# Side-chain changes in a minibinder against a Chitinophaga DinB family protein

The site on this DinB family protein from Chitinophaga poses a problem of mixed chemistry. Its largely helical surface sets aromatic and aliphatic side chains among histidines and charged groups, so a binder must cover the nonpolar patches without stranding polar atoms away from water.

Target sequence: MFYPSLSERLHTQHQALPQLIQPLTQEQLLQQPRPGTWSIQENLAHLVSYQPQFLSRLHRILDTPDPLFERYVGDEDPVFLYWRRQSADTLLHELEADRQQIIALLQGLRPEQLQRTGTHMHYGRLTVQDWTEFFLLHEAHHLFTIFKLAHKR

Starting sequence of the 89-residue minibinder: MTKKQMVDVVLNYAISQKVDISKLKTDPAGKAKLKAKGGEKRGIFLLPAEVTDSIYEKYSKKSKEELKEALEEGLDNYSEDYDEFWAPP

Computed backbone of the complex, before any changes:
């Protein structure tokens, strides 16, 4: 599969999200720190919106040799506009459900499938492991952003 | 938060200590160069797997108090420039 810490992060990293937001009021979740800057709720909704996109990208990598991917722009995605209006509990539930699909796909891969690549227009040619690392680092970026908003407002 | 969750929340800050992202350049083709502590990396924002794994293991061995200190250090020092680099997948 993957190197040990990557596999561990894949299974557990998102579980920090309930702990980060549990003590917050709805007002705190929805407050944008300044105009045009995402609230905690919007950061969470973005993570929920991207997981199906990441899963779709993985399927393309498995179905097509080295497909080309454009940058995903979250605030243009109609799916993000839907999720930003849902409750935090609904968002956390959806994120967990989609994570289990991603885990199941990755756990089912044969060694030769792990060597497949997809090319990101801006970040270059990435293996399945690289795409998974990127997915988790992007998520971790938003985990810290949520932490920052919860603590320095 | 548990210790494990603190490691997960602080990981990007911990990684940023190994990378000087102010020296990353993008061109119309979207390539970037990274210099990491312990070696020079090119063309992507990812460190070698063994380096990232080592950072994770180091932080996993810290006490809860040391992890709280790392999180507070991140609040004070983590650059907004780094935020913009990672944001759009």
């Amino acid at each position: 599969m993957f190197y040990p810490s990557l596999s561990e992060r894949l299974h557990t990293q998102h579980q920090a999200l309930p702990q980060l937001i549990q003590p917050l009021t709805q007002e705190q979740l929805l407050q944008q720190p300044r105009p045009g800057t995402w609230s905690i709720q919007e950061n969470l909704a973005h993570l929920v919106s991207y997981q199906p996109q990441f899963l779709s990208r993985l399927h393309r990598i498995l179905d097509t040799p080295d497909p080309l991917f454009e940058r995903y722009v979250g605030d243009e995605d109609p799916v993000f506009l839907y999720w930003r209006r849902q409750s935090a509990d609904t968002l956390l539930h959806e994120l967990e459900a989609d994570r289990q699909q991603i885990i199941a796909l990755l756990q089912g891969l044969r060694p030769e499938q792990l060597q497949r690549t997809g090319t990101h227009m801006h970040y270059g040619r990435l293996t399945v492991q690289d795409w998974t690392e990127f997915f988790l680092l992007h998520e971790a970026h938003h985990l810290f952003t949520i932490f920052k908003l919860a603590h320095k407002r | 938060m548990t210790k494990k969750q603190m490691v997960d929340v602080v990981l990007n800050y911990a990684i940023s200590q190994k990378v000087d992202i102010s020296k990353l350049k993008t061109d119309p083709a979207g390539k970037a160069k990274l210099k990491a502590k312990g070696g020079e990396k090119r063309g992507i924002f990812l460190l070698p797997a063994e380096v990232t794994d080592s950072i994770y293991e180091k932080y996993s061995k810290k006490s809860k108090e040391e992890l709280k200190e790392a999180l507070e250090e991140g609040l004070d020092n983590y650059s907004e420039d780094y935020d913009e680099f990672w944001a759009p997948p």

All structures and effects on binding described here are computed predictions, and none comes from an experiment. Each step applies several changes to the parent, the best design so far. Residues belong to the binder unless identified as the target's.

Step 1. L46E/W86F/P88D gives a large predicted loss. L46 lies against target D130 and E133, whereas glutamate finds no lasting partner, plausibly because like charges repel. F86 adds target F134 and H138, and D88 moves its backbone hydrogen bond from target Y123 to R71. The binder shifts, and V9 leaves target L20 and F147.

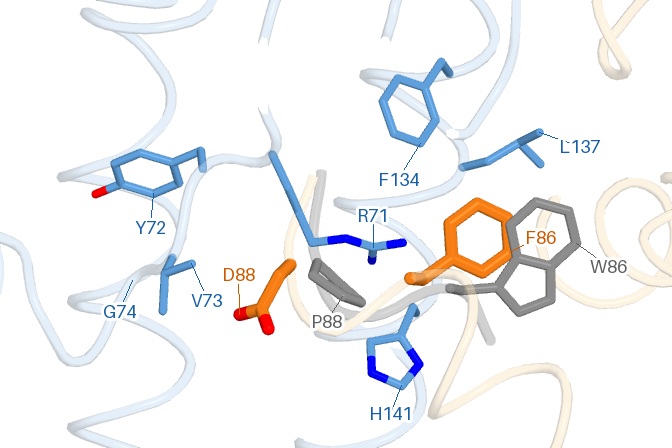
W86F and P88D near target R71, F134, L137 and H141, with old side chains gray, new ones orange and target residues blue. In every panel, a dashed line is a polar contact in that particular model; the text goes by what most predictions agree on, which may be fewer bonds.

Step 2. D8N/W86F/P88D leaves the prediction essentially unchanged. N8 keeps target Q13 and hydrogen-bonds to target T12, while K4 loses its bond to that threonine. F86 still covers target L137 and H141. Since W86F/P88D is tolerated here, L46E becomes the likeliest cause of the previous loss.

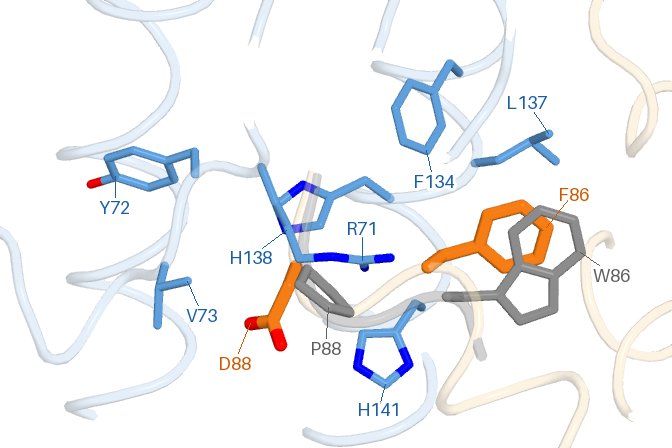
W86F and P88D with target R71, F134, L137 and H141.

Step 3. With I44F/L71F/P89V, the modelled interface deteriorates sharply. F44 only grazes target Y123, which isoleucine rests against in the parent. F71 adds target F144 to F147, while V9 loses target L20 and F147, suggesting that the larger ring crowds this patch. V89 preserves the terminal proline's contacts, though none of the changes is tested alone.

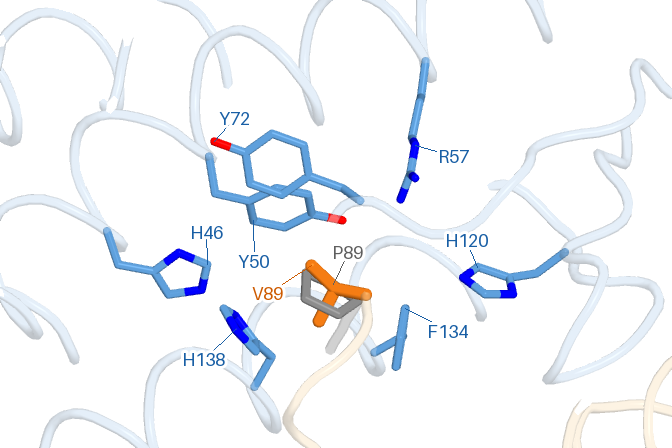
P89V among target Y50, R57, Y72, H120, F134 and H138.

Step 4. I15M/Y56V/L71F is far less likely to bind, by the model. The binder cannot be placed reliably, so its new contacts are unknown. In the parent, I15 skims target L137 and Y56 lies on target S5 and R9, which valine may be too short to reach. L71F, shared with step 3, is also suspect.

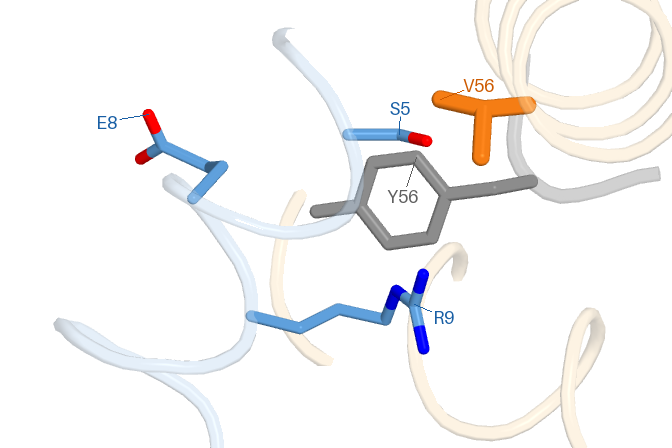
Y56V beside target S5, E8 and R9.

Step 5. N12S/K58E/P88D brings neither a predicted gain nor a loss. S12 gives up asparagine's hydrogen bond to the backbone of target L137 and sits against target A140 and H141. D88 keeps target R71 but loses the backbone bond to target Y123, and position 58 stays out of contact. A new salt bridge from K41 to target D130 may help offset the missing bonds.

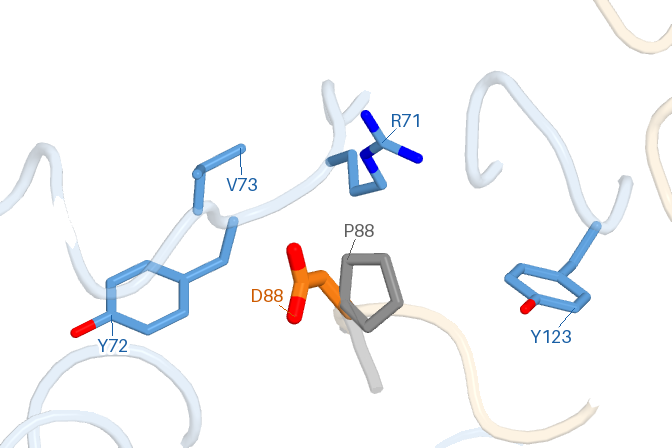
P88D with target R71, V73 and Y123.

Step 6. After N12A/S54E/K58E, the modelled interface holds level. Alanine also fits against target A140 and H141, again suggesting that the asparagine's hydrogen bond is dispensable. Neither new glutamate engages the target. The binder repositions, with F45 reaching target L126 and L46 leaving target D130 and E133.

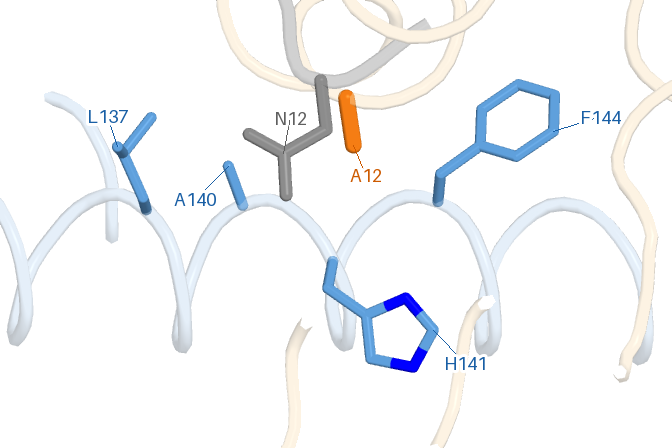
N12A near target L137, A140 and H141.

Step 7. N12A/K58E/P88S yields a predicted gain and becomes the parent. A12 meets target A140, a pairing of small nonpolar groups, and E58 remains uninvolved. S88 touches target R71 and V73, giving up the backbone bond to target Y123. Elsewhere, Y78 gains a hydrogen bond to target H141 and L71 reaches target F144. Comparison with step 6 points toward P88S, perhaps through a more flexible tail, but the two variants also differ at position 54.

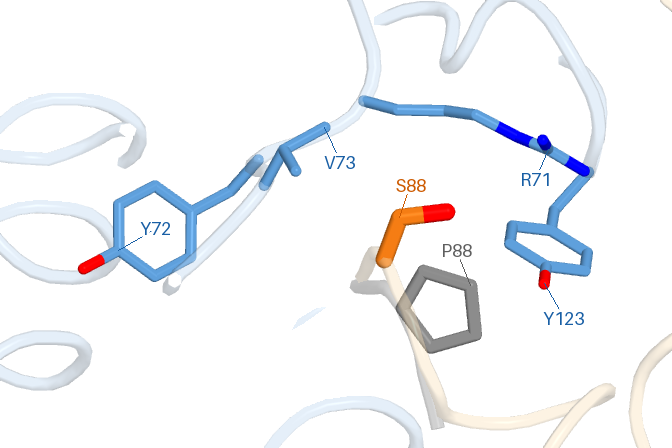
P88S with target R71, V73 and Y123.

Step 8. V9I/F45G/D53H is about as likely to bind as the new parent, by the model. The larger I9 adds target A16 and L143, and H53 retains target Y3 and a hydrogen bond to target S5. G45 replaces ring packing on target Y123 and F134 with a bond between its backbone and that of target Y123. These exchanges may cancel.

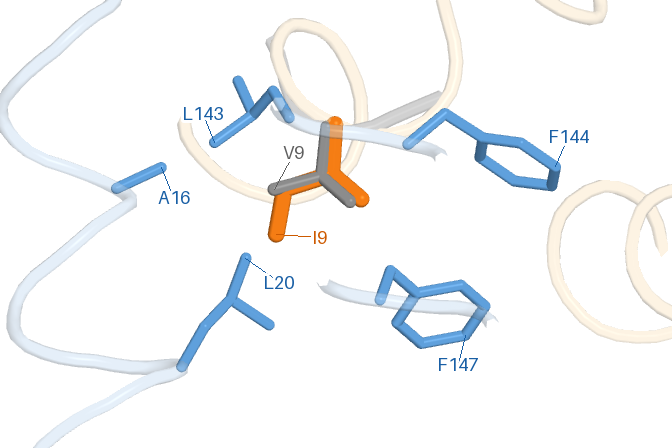
V9I among target A16, L20, L143 and F147.

Step 9. Q5E/R42S/A49K produces a predicted loss. E5 keeps target A16 and adds target Q19, S42 gains a hydrogen bond to the backbone of target R125, and K49 stays on target Y3. Each change alters charge, but the contacts themselves do not explain the result.

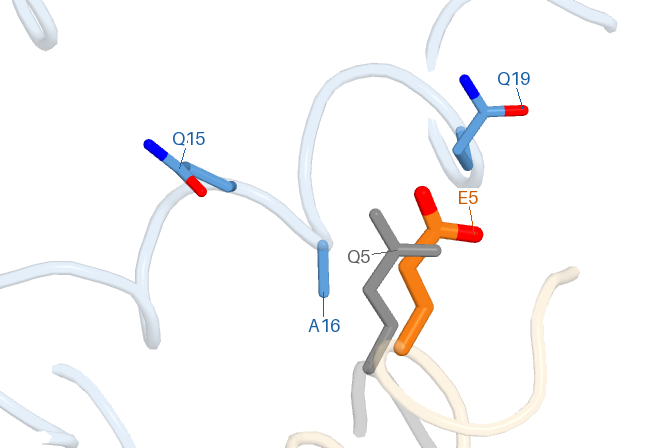
Q5E beside target Q15, A16 and Q19.

Step 10. Under L11D/L34Q/A49I, the modelled interface deteriorates greatly. D11 turns leucine's packing on target R9 into a salt bridge, I49 remains on target Y3, and position 34 has no stable partner before or after. V9 and L71 lose target L20 and F144, respectively. Making two helical leucines polar may disturb the binder's own fold by more than an ion pair can repay.

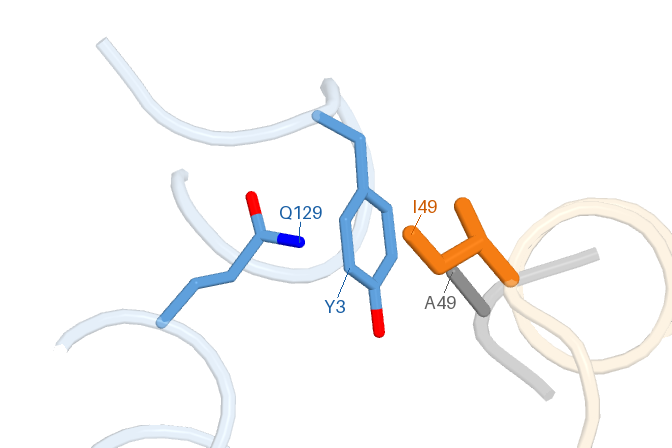
A49I with target Y3 and Q129.

Step 11. L11V/L34I/F85W results in a large predicted loss. The shorter V11 scarcely reaches target R9. In a shifted pose, I34 meets target Y123, while W85 stays on that tyrosine but loses its backbone bond to it. All three positions remain hydrophobic, so shape may matter, as may the lower helix preference of β-branched valine and isoleucine.

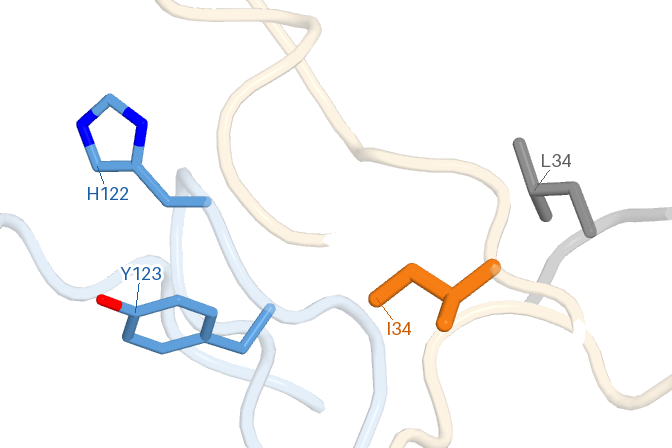
L34I near target H122 and Y123, with the old binder laid onto the new pose.

Step 12. Q5T/D27Y/K33R makes no appreciable difference to the prediction. T5 adds a hydrogen bond to target Q19. Position 27 goes from brushing target R125 to bonding through its backbone with target H122, and the previously unengaged position 33 bonds to the backbone of target D66. Such bonds may earn little because they replace bonds to water.

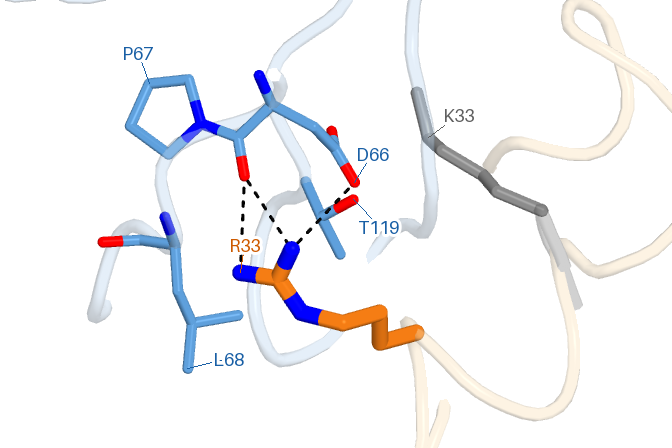
K33R near target D66, P67 and L68, with the old binder laid onto the new pose.

Step 13. L34E/F45H/Y56H makes the design much less likely to bind, by the model. H45 loses phenylalanine's hold on target Y123 and F134, H56 keeps target S5 and E8 but not R9, and the binder moves. Since glycine is tolerated at position 45 in step 8, lost packing there seems an incomplete explanation. E34 has no stable target contact and could instead unsettle the fold.

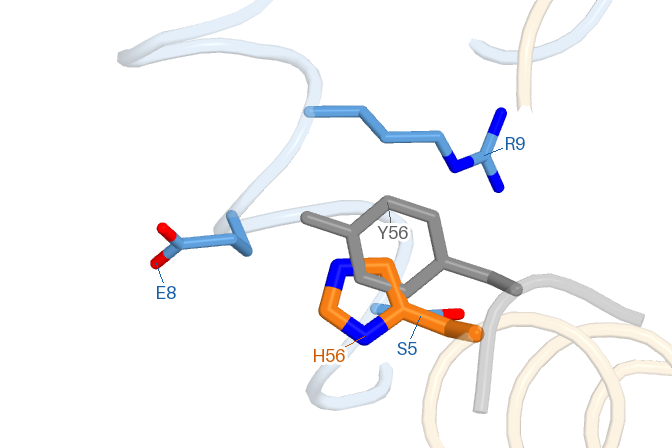
Y56H beside target S5, E8 and R9.

Step 14. With P28L/F45M/E80D, predicted binding stays about level. L28 now brushes target H122 and Y123, while M45 loses target F134 and only skims target Y123. D80 exchanges a marginal contact with target R34 for a salt bridge to target K148, which may compensate for the missing ring.

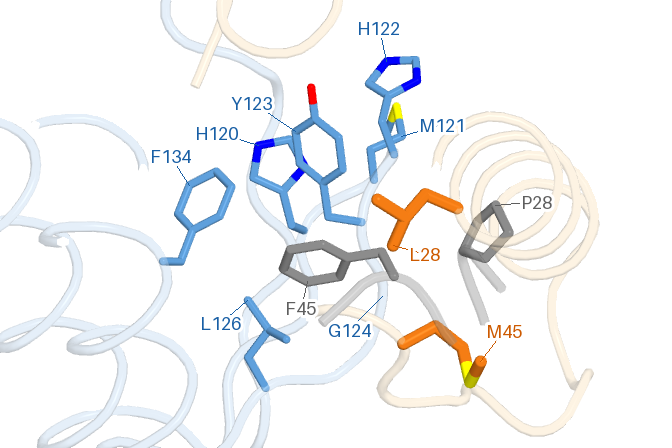
F45M and P28L with target H122, Y123 and F134.

Step 15. D8N/T26S/L46K is neutral in the model. As in step 2, N8 takes over the hydrogen bond to target T12 from K4. Position 26 stays off the interface, and K46 loses only a faint contact with target D130. Tolerance of lysine fits the charge repulsion inferred for glutamate in step 1, although the parent differs.

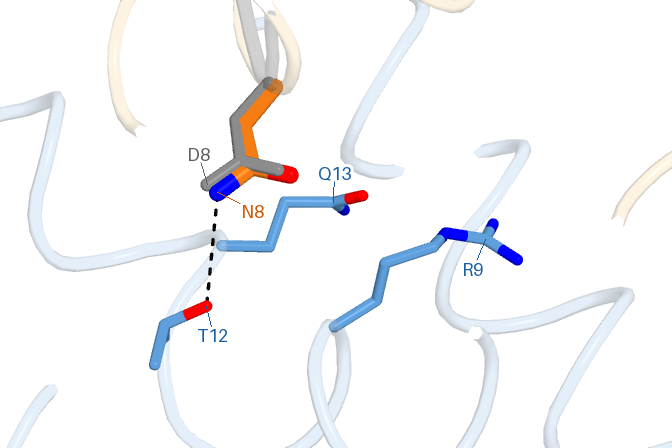
D8N near target R9, T12 and Q13.

Step 16. With D27N/P48Q/K62M, the modelled interface improves, and this design becomes the parent. The changed residues do little directly: N27 drops a faint contact with target R125, Q48 just reaches target L137, and M62 remains unengaged. However, K41 now lies against target H122 and Y123, and R42 bonds to the backbone of target Y123, while A49 leaves target Y3. Removing a proline may let their shared helix settle differently, though no variant isolates P48Q.

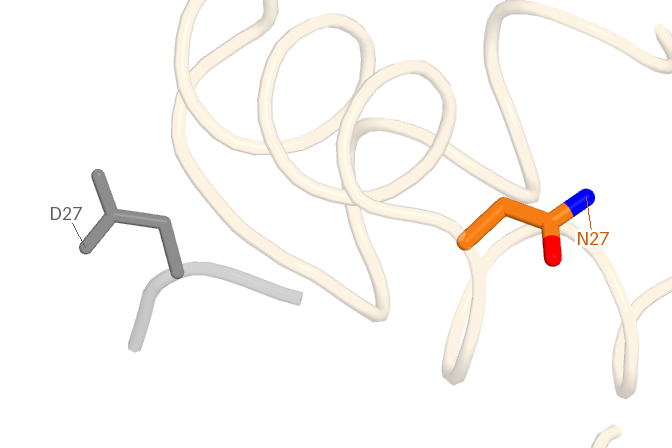
D27N, with the old binder laid onto the new pose and no target residue near enough to draw.

Step 17. K41R/T52S/S88D leaves the modelled interface on a par with the parent, which is retained. R41 keeps target H122 and Y123, S52 turns glancing contacts into hydrogen bonds with target Y3 and E133, and D88 forms a salt bridge with target R71. The cost of stripping water from these groups may absorb the benefit.

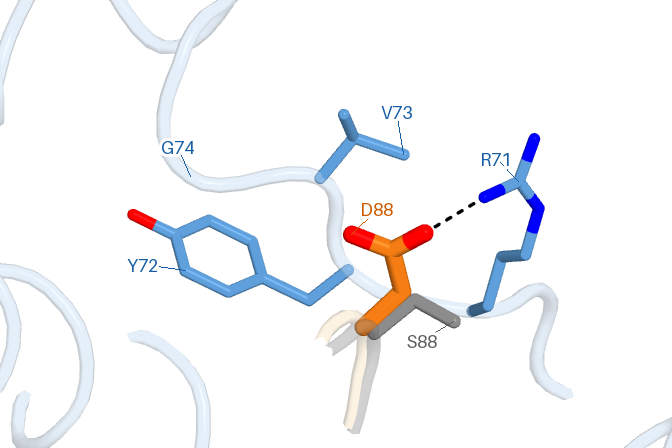
S88D beside target R71, Y72, V73 and G74.

The best design overall is that of step 16. It carries N12A/D27N/P48Q/K58E/K62M/P88S, has a confidently modelled interface and represents a large predicted gain over the start.

Final sequence: MTKKQMVDVVLAYAISQKVDISKLKTNPAGKAKLKAKGGEKRGIFLLQAEVTDSIYEEYSKMSKEELKEALEEGLDNYSEDYDEFWASP

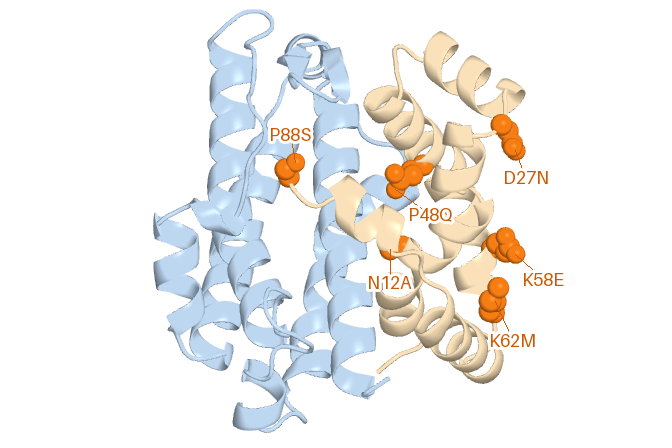
The final complex, with the target pale blue, the binder pale orange and side chains that differ from the start as orange spheres.

The predictions favor nonpolar cover of target L20, A140, F144 and F147. This comes from aliphatic side chains at binder positions 9, 71 and 75, a small residue at 12, and the rings of Y13 and Y78, the latter also hydrogen-bonding to target H141. Contact between V9 and target L20 disappears in every large predicted loss that yields a reliable pose.

Aromatic F45, F85 and W86 cover the neighboring patch around target Y123, F134 and L137, although position 45 can accept other residues and 86 tolerates phenylalanine. The long side chains of K41 and R42 flank target Y123. At the tail, the favored design has serine at 88, with the backbone of P89 bonded to target R57 and H120. Near the target's N-terminus, L11 and Y56 lie along target R9, and a hydrogen-bonding residue at 53 meets target S5.

The model appears to disfavor glutamate at 46, phenylalanine at 71 and replacement of L11, L34, A49 or Y56, though each caution rests on combined changes. Extra hydrogen bonds and salt bridges often bring no predicted gain. The predictions instead favor preserving the hydrophobic packing while varying the residues that may govern how the helices and tail sit against the target.